The target is a sulfurtransferase from Rhodobacterales.

Target sequence: MVSFTEISCAQLFKQIGLQDTPQILDVRLDEDFETDAFLIPSSYRLPYTEVEKSLDHIQSSKVIVVCHEGLKLSHGVAAQLRSNMIDACALSGGFVEWRNQDLPVISASQLPRKQYRNGLWVTRHRPKIDRIACPWLVRRFVDRRARFLYVPPAHVLDVAARFEAISFDIHGGEFFDQDPFSSFDMLLDKIGLKHPALTKMAGVIRATDSGRLQDAPEAAGLLAFSVGLSKLHRSDTAQMEAGLNLYDALYLWARDGLKETHGWPHE

Starting binder sequence: DDDDDDEDDEDDEDDEKDIEFLQFFAEEMLDEIKAHDDSKGGGSDTDDLIDMLEILYEILEDVKDGDYDVDDFKELLEVLQEMIN

Folding the sequences together gives this model.
């Protein structure tokens, strides 16, 4: 439920991790940000003095503005956005209230700053499990506009260095599986994202990626769907984009569906 | 289902046209990089762009051999073009 001027932390949290997550702008003053250099997942820093020149790049049906305490600054920026016909509201209580409710955050310092907004990622081609799951995590919790390159294995690290991209799921790179942990686990740990639904998903992904299907009942289903997905798409990029819906569904199951029955209503 | 045979022929022709265009486009990008270097007097940015293009030429051989998808190669080339601009 969203008012015209404010959204609560509980309301925003329910929208995070979804395909239609609102654009979240962290407009905290630098001194406030530096005392607690963490971000609400899928948000990015936009100093309030930069907002007016960035209006053309704020292209979302809904914008949430976050400052330190959710008072004058976030409401002022939200009003400025609304005067430019952007549907915007402030986070009630700001970043402080988000922290007081012990809601998930990501580190703002564990990746290069570019990787939190329109960042570039690269991995080896022909993905199935981790090389789709990690892009999903990034798109839904780190950088909604992240781009992913799939290249022959011999070129991954050179492309990462030359194109200023972050490599993942490649030996010798930034994030790769270390038994018993998957690349998905390593990425969650790197960014400090602690979220019960993601912990549950990570177990399924780990079981599927390692081939230990008995470790999670859902792993056989994820494997079958992942193999089918790889058959549907000639392009790895197209496979990744289509696979986001698979992981959206798995996330919602892990978040809200653990107590649901498997049966459909008979009526 | 006979449409699959016709569709396969069109896909092969489209891939060949795509590869020819990508080869031509890569050559135009090299010329553009060299022209940029001449106007600015060179530098490490120009050398980095040339190195990137050389990597893409190597990957283009994988496209020609059928070991790498042409649409994934287009994505790489688009990123390089954005860096030149």
């Amino acid at each position: 439920m969203v008012s015209f001027t404010e959204i609560s932390c509980a309301q925003l949290f329910k929208q995070i991790g979804l395909q239609d997550t609102p654009q979240i702008l962290d407009v905290r003053l630098d001194e406030d940000f530096e005392t607690d250099a963490f971000l609400i997942p899928s948000s990015y820093r936009l100093p309030y003095t930069e907002v007016e020149k960035s209006l053309d790049h704020i292209q979302s049906s809904k914008v949430i503005v976050v400052c330190h305490e959710g008072l004058k600054l976030s409401h002022g920026v939200a009003a400025q956005l609304r005067s430019n016909m952007i549907d915007a509201c402030a986070l009630s209580g700001g970043f402080v209230e988000w922290r007081n409710q012990d809601l998930p955050v990501i580190s703002a310092s564990q990746l290069p700053r570019k990787q939190y907004r329109n960042g570039l990622w690269v991995t080896r081609h022909r993905p199935k499990i981790d090389r789709i799951a990690c892009p999903w995590l990034v798109r839904r919790f780190v950088d909604r506009r992240a781009r992913f390159l799939y290249v022959p294995p011999a070129h991954v690290l050179d492309v990462a260095a030359r194109f200023e991209a972050i490599s993942f799921d490649i030996h010798g790179g930034e994030f790769f599986d270390q038994d018993p942990f998957s690349s998905f686990d390593m990425l969650l740990d790197k960014i400090g994202l602690k979220h019960p639904a993601l912990t549950k998903m990570a177990g399924v992904i780990r079981a599927t990626d390692s081939g230990r299907l008995q470790d999670a009942p859902e792993a056989a289903g994820l494997l079958a769907f992942s193999v089918g997905l790889s058959k549907l798409h000639r392009s790895d990029t197209a496979q990744m984009e289509a696979g986001l819906n698979l992981y959206d569904a798995l996330y919602l199951w892990a978040r809200d569906g653990l107590k649901e029955t498997h049966g459909w209503p008979h009526e | 289902d006979d449409d699959d045979d016709d569709e396969d022929d069109e896909d092969d022709e489209d891939d060949e046209k795509d590869i020819e265009f990508l080869q031509f486009f890569a050559e135009e990008m090299l010329d553009e990089i060299k022209a940029h270097d001449d106007s600015k007097g060179g530098g490490s940015d120009t050398d980095d762009l040339i190195d990137m293009l050389e990597i893409l030429y190597e990957i283009l051989e994988d496209v020609k051999d059928g070991d790498y998808d042409v649409d994934d190669f287009k994505e790489l080339l688009e990123v390089l073009q954005e860096m030149i601009n």

All structures and binding outcomes described here are predictions, with no experimental measurements behind them.

## Round 1: Positions 19 and 76

The first swaps in the binder were I19V/L76I. Ile19 had no stable contact with the target, while Leu76, in helix 3, lay against target Leu149 and Val151. The pair was predicted to be neutral, so the starting design remained the parent, the best design so far. Ile76 kept both contacts and reached target Phe163, which binder Leu56 no longer touched. This hydrophobic patch seemed to accept either aliphatic shape.

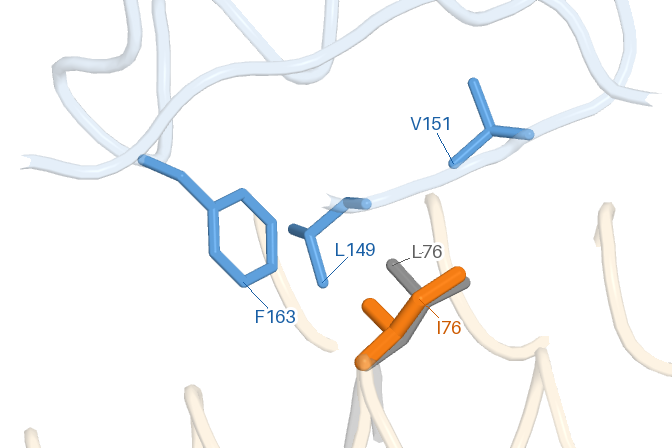
L76I beside target Leu149, Val151 and Phe163, with the old side chain gray, the new one orange and target residues blue. Only one of the repeated predictions is pictured each time, with dashes for its possible hydrogen bonds; the text goes by what most predictions agree on, which may be fewer bonds.

## Round 2: Positions 45, 54 and 68

In D45R/E54D/Y68R, only Tyr68 had a steady interface role. From a binder loop, it rested against target His125, Tyr150, Val151 and Pro152 and hydrogen-bonded to the Tyr150 backbone. The calculation strongly disfavored the variant, and the parent was kept. No reliable complex emerged. A flexible, charged arginine probably replaced the aromatic ring poorly, although the other swaps may have contributed.

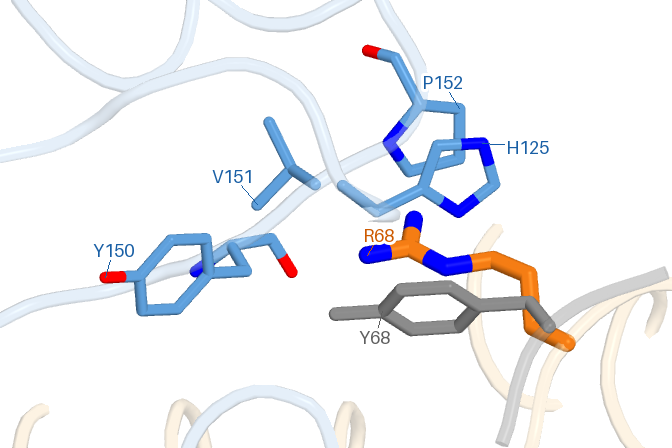
Y68R laid onto the parent's pose, with target His125, Tyr150, Val151 and Pro152.

## Round 3: Positions 52 and 75

M52Q/E75D altered Met52, which lay against target Arg162 and Phe163 from helix 2, and Glu75, which formed a salt bridge to target Arg147 from helix 3. The predicted effect was negative, and the variant was dropped. Gln52 kept both neighbors and added a hydrogen bond to the Arg162 backbone, but Asp75 lost the salt bridge, and helix 2 lost some packing elsewhere. The shorter acid's limited reach was a plausible cause.

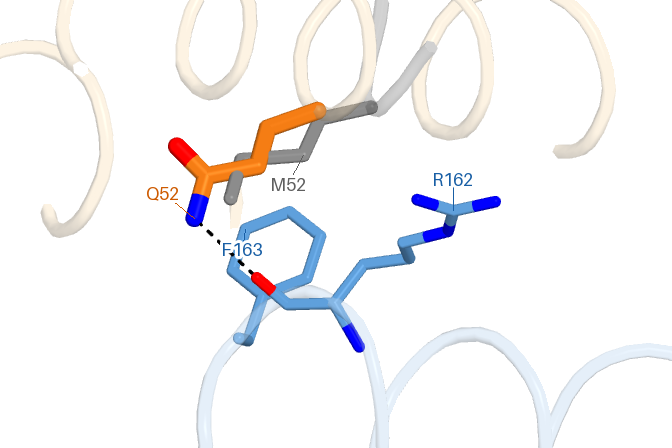
M52Q beside target Arg162 and Phe163.

## Round 4: Positions 51 and 80

Next came D51Q/L80M. Binder Asp51 formed a salt bridge with target Arg162, whereas Leu80 only grazed target Phe163. The variant ranked about level with the parent, which stayed. Gln51 hydrogen-bonded to Arg162 and Met80 remained peripheral, suggesting that a neutral polar group could stand in for the charge at position 51.

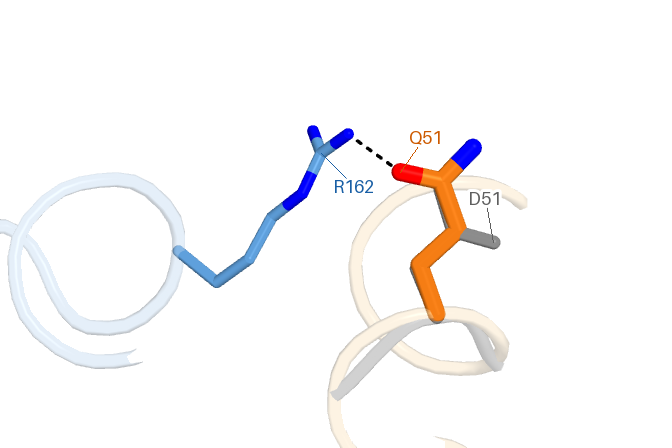
D51Q beside target Arg162.

## Round 5: Positions 72 and 82

D72H/E82S replaced two acids in helix 3. Asp72 hydrogen-bonded to target Ser235 and Thr237 and to the backbone of Asp236 and Thr237, while Glu82 paired with target Arg147. By the model, this variant was far less likely to bind, and it was discarded. It could not be placed with confidence. Histidine may have been too bulky for the polar site, and serine could not supply a salt bridge.

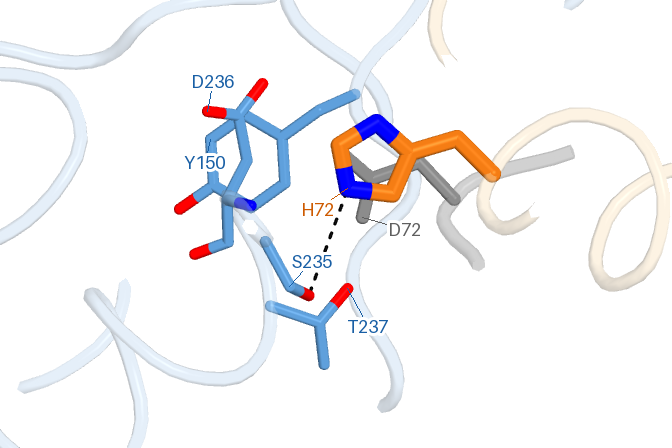
D72H with target Tyr150, Ser235, Asp236 and Thr237.

## Round 6: Positions 48, 52 and 71

The swaps were D48R/M52Q/D71A. Binder Asp48 and Asp71 only brushed target Arg162 and Ser235, respectively, while Met52 contacted target Arg162 and Phe163. The combination was predicted to be beneficial and became the parent.

Gln52 again bonded to the Arg162 backbone, Ala71 settled against Ser235, and Arg48 stayed marginal. Binder Asp72 lost its hydrogen bonds to target Ser235 and Thr237. Closer packing at position 71 or less negative charge on a very acidic binder may have helped. Since M52Q had also appeared in a disfavored pair, its hydrogen bond alone did not account for both results.

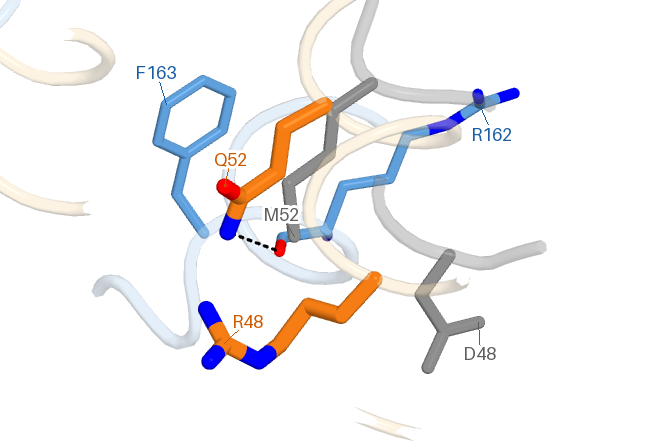
M52Q and D48R with target Arg162 and Phe163.

## Round 7: Positions 68, 72 and 76

Y68Q/D72N/L76I changed the binder's loop tyrosine, the aspartate beside target Asp236, and the leucine on target Leu149 and Val151. The variant ranked lower and was set aside. Gln68 bonded to target His125 and the Tyr150 backbone but retained packing only with Pro152. Asn72 bonded to Asp236 and Ile76 kept its neighbors, while binder Asp69 lost its salt bridge to target Arg234. Hydrogen bonds apparently could not make up for the missing ring.

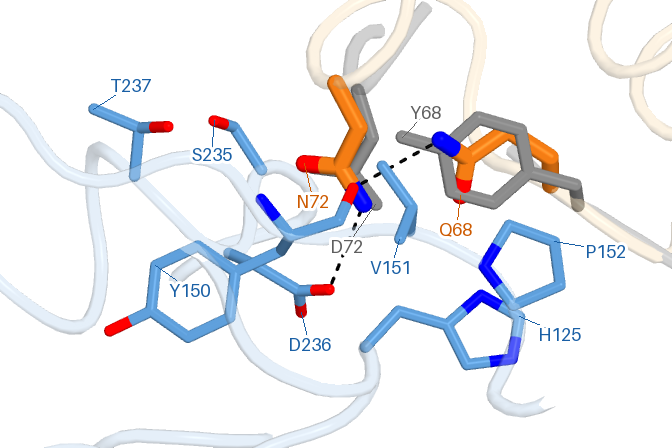
Y68Q and D72N with target His125, Tyr150 to Pro152, and Ser235 to Thr237.

## Round 8: Positions 14, 58 and 77

Of the binder residues changed by D14E/E58K/L77V, Asp14 and Leu77 had no lasting target contacts, and Glu58 sat near the like-charged target Asp158. The predicted effect was neutral, leaving the parent in place. Lys58 now lay near target Arg162, so reversing the charge probably traded one repulsion for another.

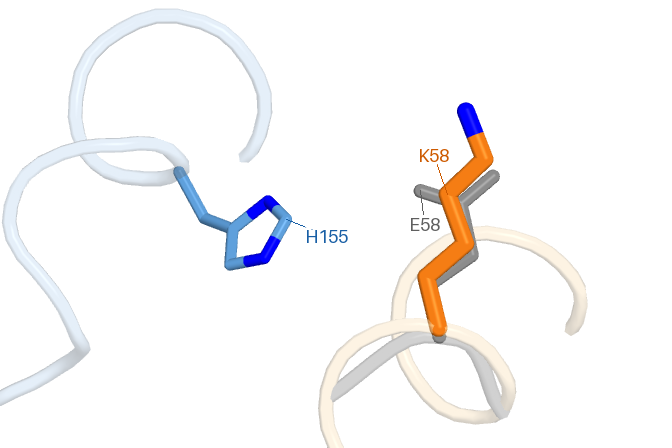
E58K beside target His155.

## Round 9: Positions 51, 68 and 72

D51Q/Y68F/D72G altered the binder's contacts with target Arg162, the patch around Tyr150, and Asp236, respectively. It was predicted to be strongly deleterious and was not kept. The model found no dependable binding arrangement. Because D51Q had been tolerated earlier, the likelier causes were the missing tyrosine hydroxyl or the glycine, which removes a side chain and tends to destabilize helices.

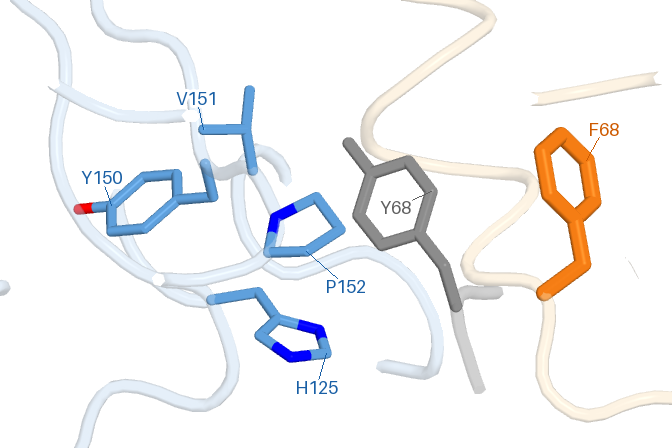
Y68F laid onto the parent's pose, with target His125, Tyr150, Val151 and Pro152.

## Round 10: Positions 51 and 68

D51Q/Y68W replaced binder Asp51, which touched target Arg162, and Tyr68, which spanned target His125 and Tyr150 to Pro152. The variant ranked far below the parent, which was retained. Trp68 kept the backbone hydrogen bond but no longer nestled against His125 or Tyr150, and Gln51 held Arg162 only through its own backbone. Given round 4, a poor fit of the larger ring was the more probable explanation.

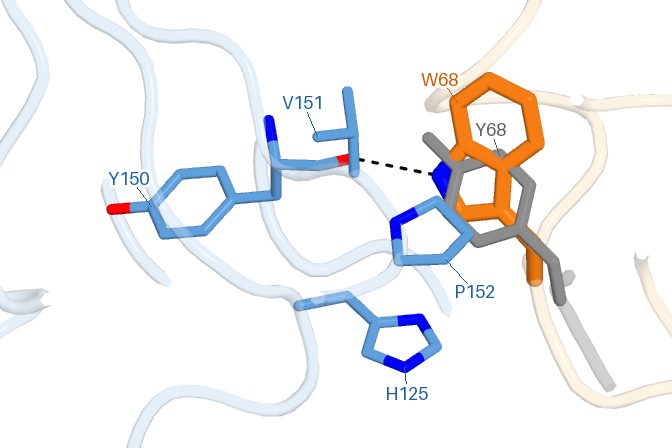
Y68W with target His125, Tyr150, Val151 and Pro152.

## Round 11: Positions 52, 71 and 82

In Q52E/A71Y/E82D, the outgoing Gln52 contacted target Arg162 and Phe163, Ala71 touched target Ser235, and Glu82 paired with target Arg147. The calculation disfavored the set, and the parent stood. Glu52 kept only Phe163, Tyr71 shifted to target Arg234, and Asp82 preserved the salt bridge. Unlike glutamine, a glutamate side chain cannot donate a hydrogen bond to a backbone carbonyl, which may explain part of the decline.

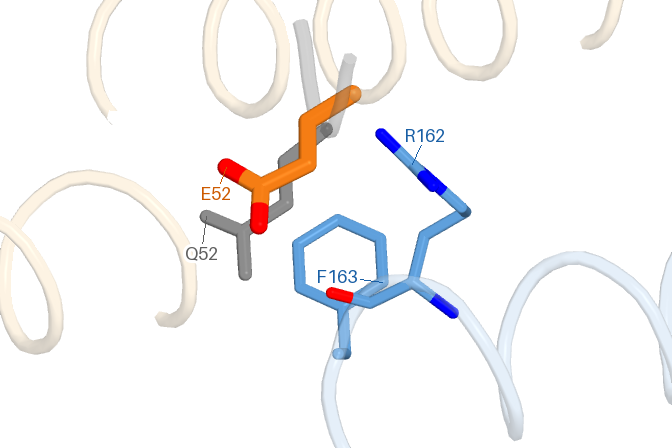
Q52E beside target Arg162 and Phe163.

## Round 12: Positions 15 and 24

D15T/F24K lay in helix 1, where Asp15 formed a salt bridge to target Arg234 and Phe24 had no regular target partner. The predicted effect was negative, so neither swap was kept. Thr15 scarcely reached Arg234, and binder Leu56 and Met83 lost contact with target Phe163, although Leu80 gained it. The missing ion pair was one likely cost, and Lys24 may also have disturbed the binder's own packing.

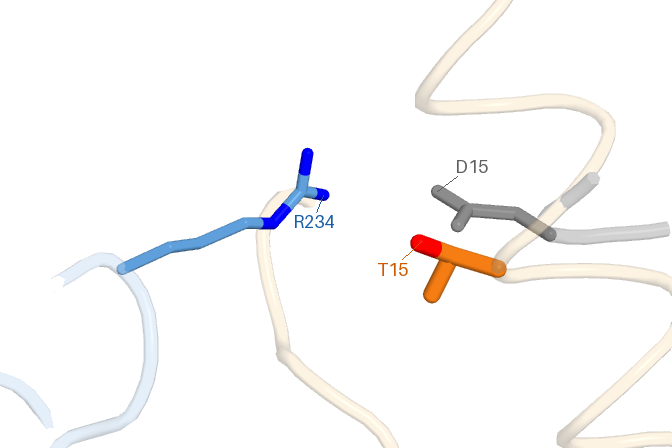
D15T beside target Arg234.

## Round 13: Positions 55, 71 and 79

I55W/A71I/V79L enlarged three binder side chains. Ile55 lay against target His155, Asp158 and Arg162, Ala71 against target Ser235, and Val79 against target Phe163. The model judged binding far less likely, and the parent was unchanged. With no trustworthy complex to inspect, crowding could only be inferred, most plausibly from the bulky tryptophan.

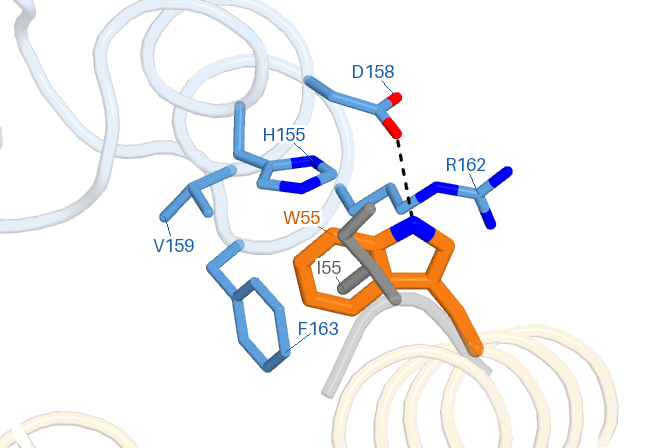
I55W with target His155, Asp158, Val159, Arg162 and Phe163.

## Round 14: Positions 54 and 76

E54S/L76R changed binder Glu54, at the fringe of target Arg162, and Leu76, seated on target Leu149 and Val151. The pair was predicted to be strongly deleterious and was discarded. The binder adopted a different pose, with Ser54 against target Asp236 and Arg76 just reaching target Arg234. The cost of burying a charge on the hydrophobic patch probably drove the move.

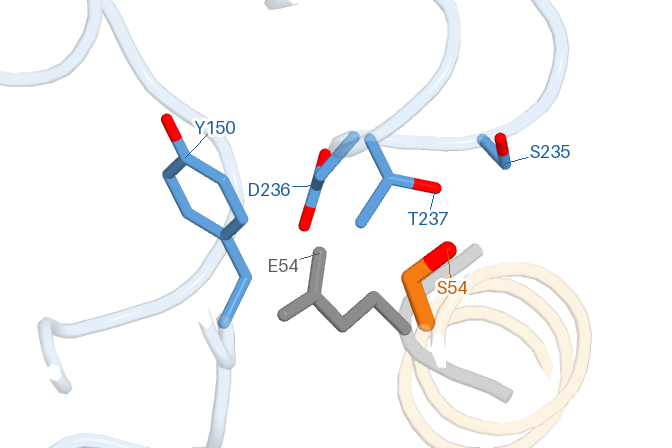
E54S with the old binder laid onto the new pose, beside target Tyr150, Ser235, Asp236 and Thr237.

## Round 15: Positions 54 and 72

E54D/D72N replaced the binder's peripheral Glu54 and also Asp72, which bonded to the backbone of target Asp236 while lying near its negative charge. The calculation favored this variant, and it became the parent. Asp54 remained marginal, whereas Asn72 kept the backbone bond and added one to the Asp236 side chain. The amide probably relieved repulsion while preserving shape. In round 7, the loss of Tyr68 may have masked that benefit.

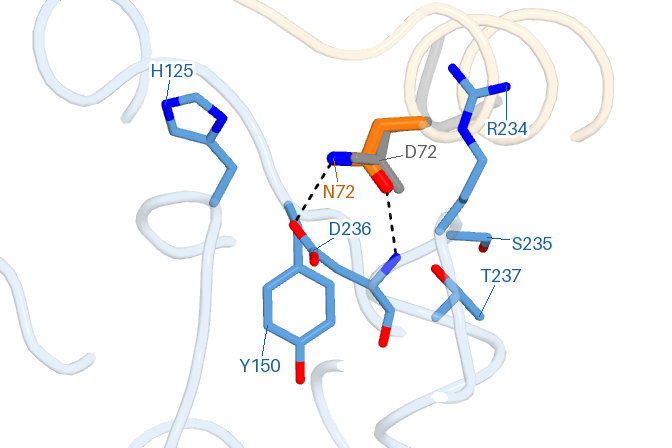
D72N with target His125, Tyr150 and Arg234 to Thr237.

## Round 16: Positions 21, 29 and 68

F21D/M29R/Y68R changed two helix 1 residues with no consistent target contacts, along with the tyrosine lying on target His125 and Tyr150 to Pro152. The variant ranked far lower and was dropped. As in round 2, no convincing complex formed with Arg68. The recurrence implicated the lost tyrosine, though new charges at hydrophobic positions could also have harmed the binder's fold.

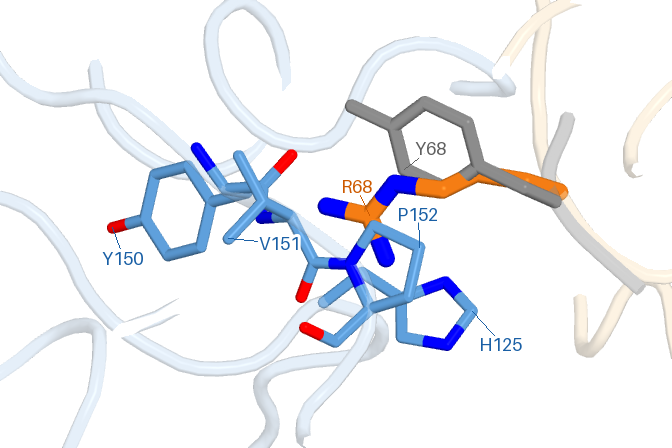
Y68R overlaid on the parent's pose, beside target His125, Tyr150, Val151 and Pro152.

## Round 17: Positions 36, 39 and 51

In H36I/S39R/D51S, binder His36 and Ser39 had no stable target contacts, while Asp51 leaned on target Arg162 and bonded to it through its own backbone. The predicted effect was positive, and all three swaps were kept. Ser51 retained the backbone bond and added a side-chain hydrogen bond to Arg162. The small hydroxyl may have suited this spot, although Ile36 and Arg39, still without target partners, could have acted indirectly.

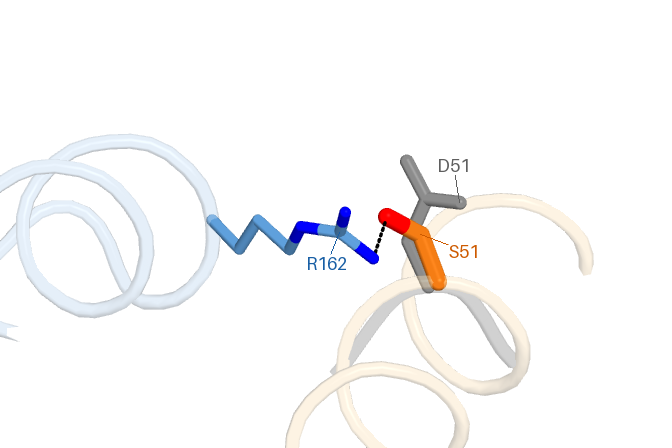
D51S beside target Arg162.

## What the target asks of a binder

The round 17 design was the best overall and was predicted to be far more likely to bind than the start. It carried H36I/S39R/D48R/D51S/M52Q/E54D/D71A/D72N.

Final binder sequence: DDDDDDEDDEDDEDDEKDIEFLQFFAEEMLDEIKAIDDRKGGGSDTDRLISQLDILYEILEDVKDGDYDVANFKELLEVLQEMIN

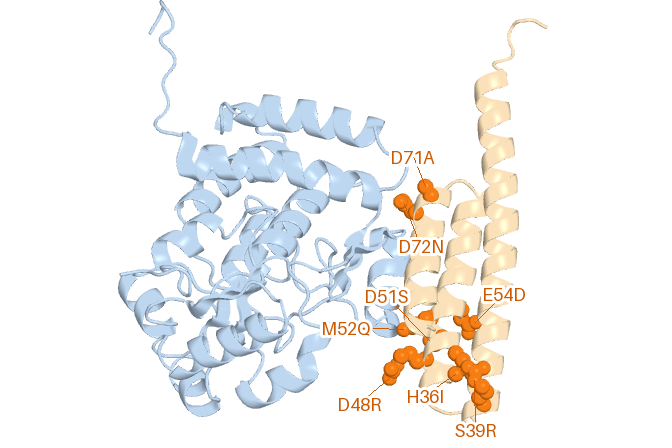
The final complex, with the target pale blue, the binder pale orange and side chains that differ from the start as orange spheres.

The predictions favored tyrosine at binder position 68, against target His125 and Tyr150 to Pro152. Every variant lacking it ranked lower, though each carried other swaps. They also favored moderately sized hydrophobic side chains: Ile55 and Ile59 around target His155, Leu56 and Met83 on target Phe163, and Val79 with leucine or isoleucine at 76 on target Leu149.

Around this core, the preferred designs used neutral hydrogen-bonding groups, with Ser51 and Gln52 at target Arg162 and Asn72 at target Asp236, next to a small binder Ala71. They kept acids at binder positions 15 and 69 for target Arg234, and at 82 for target Arg147.

The predictions argued against combinations that replaced Tyr68, put a charge at 76, added much bulk at 55 or 71, placed glutamate at 52 or histidine or glycine at 72, or removed the acid at 15 or 82.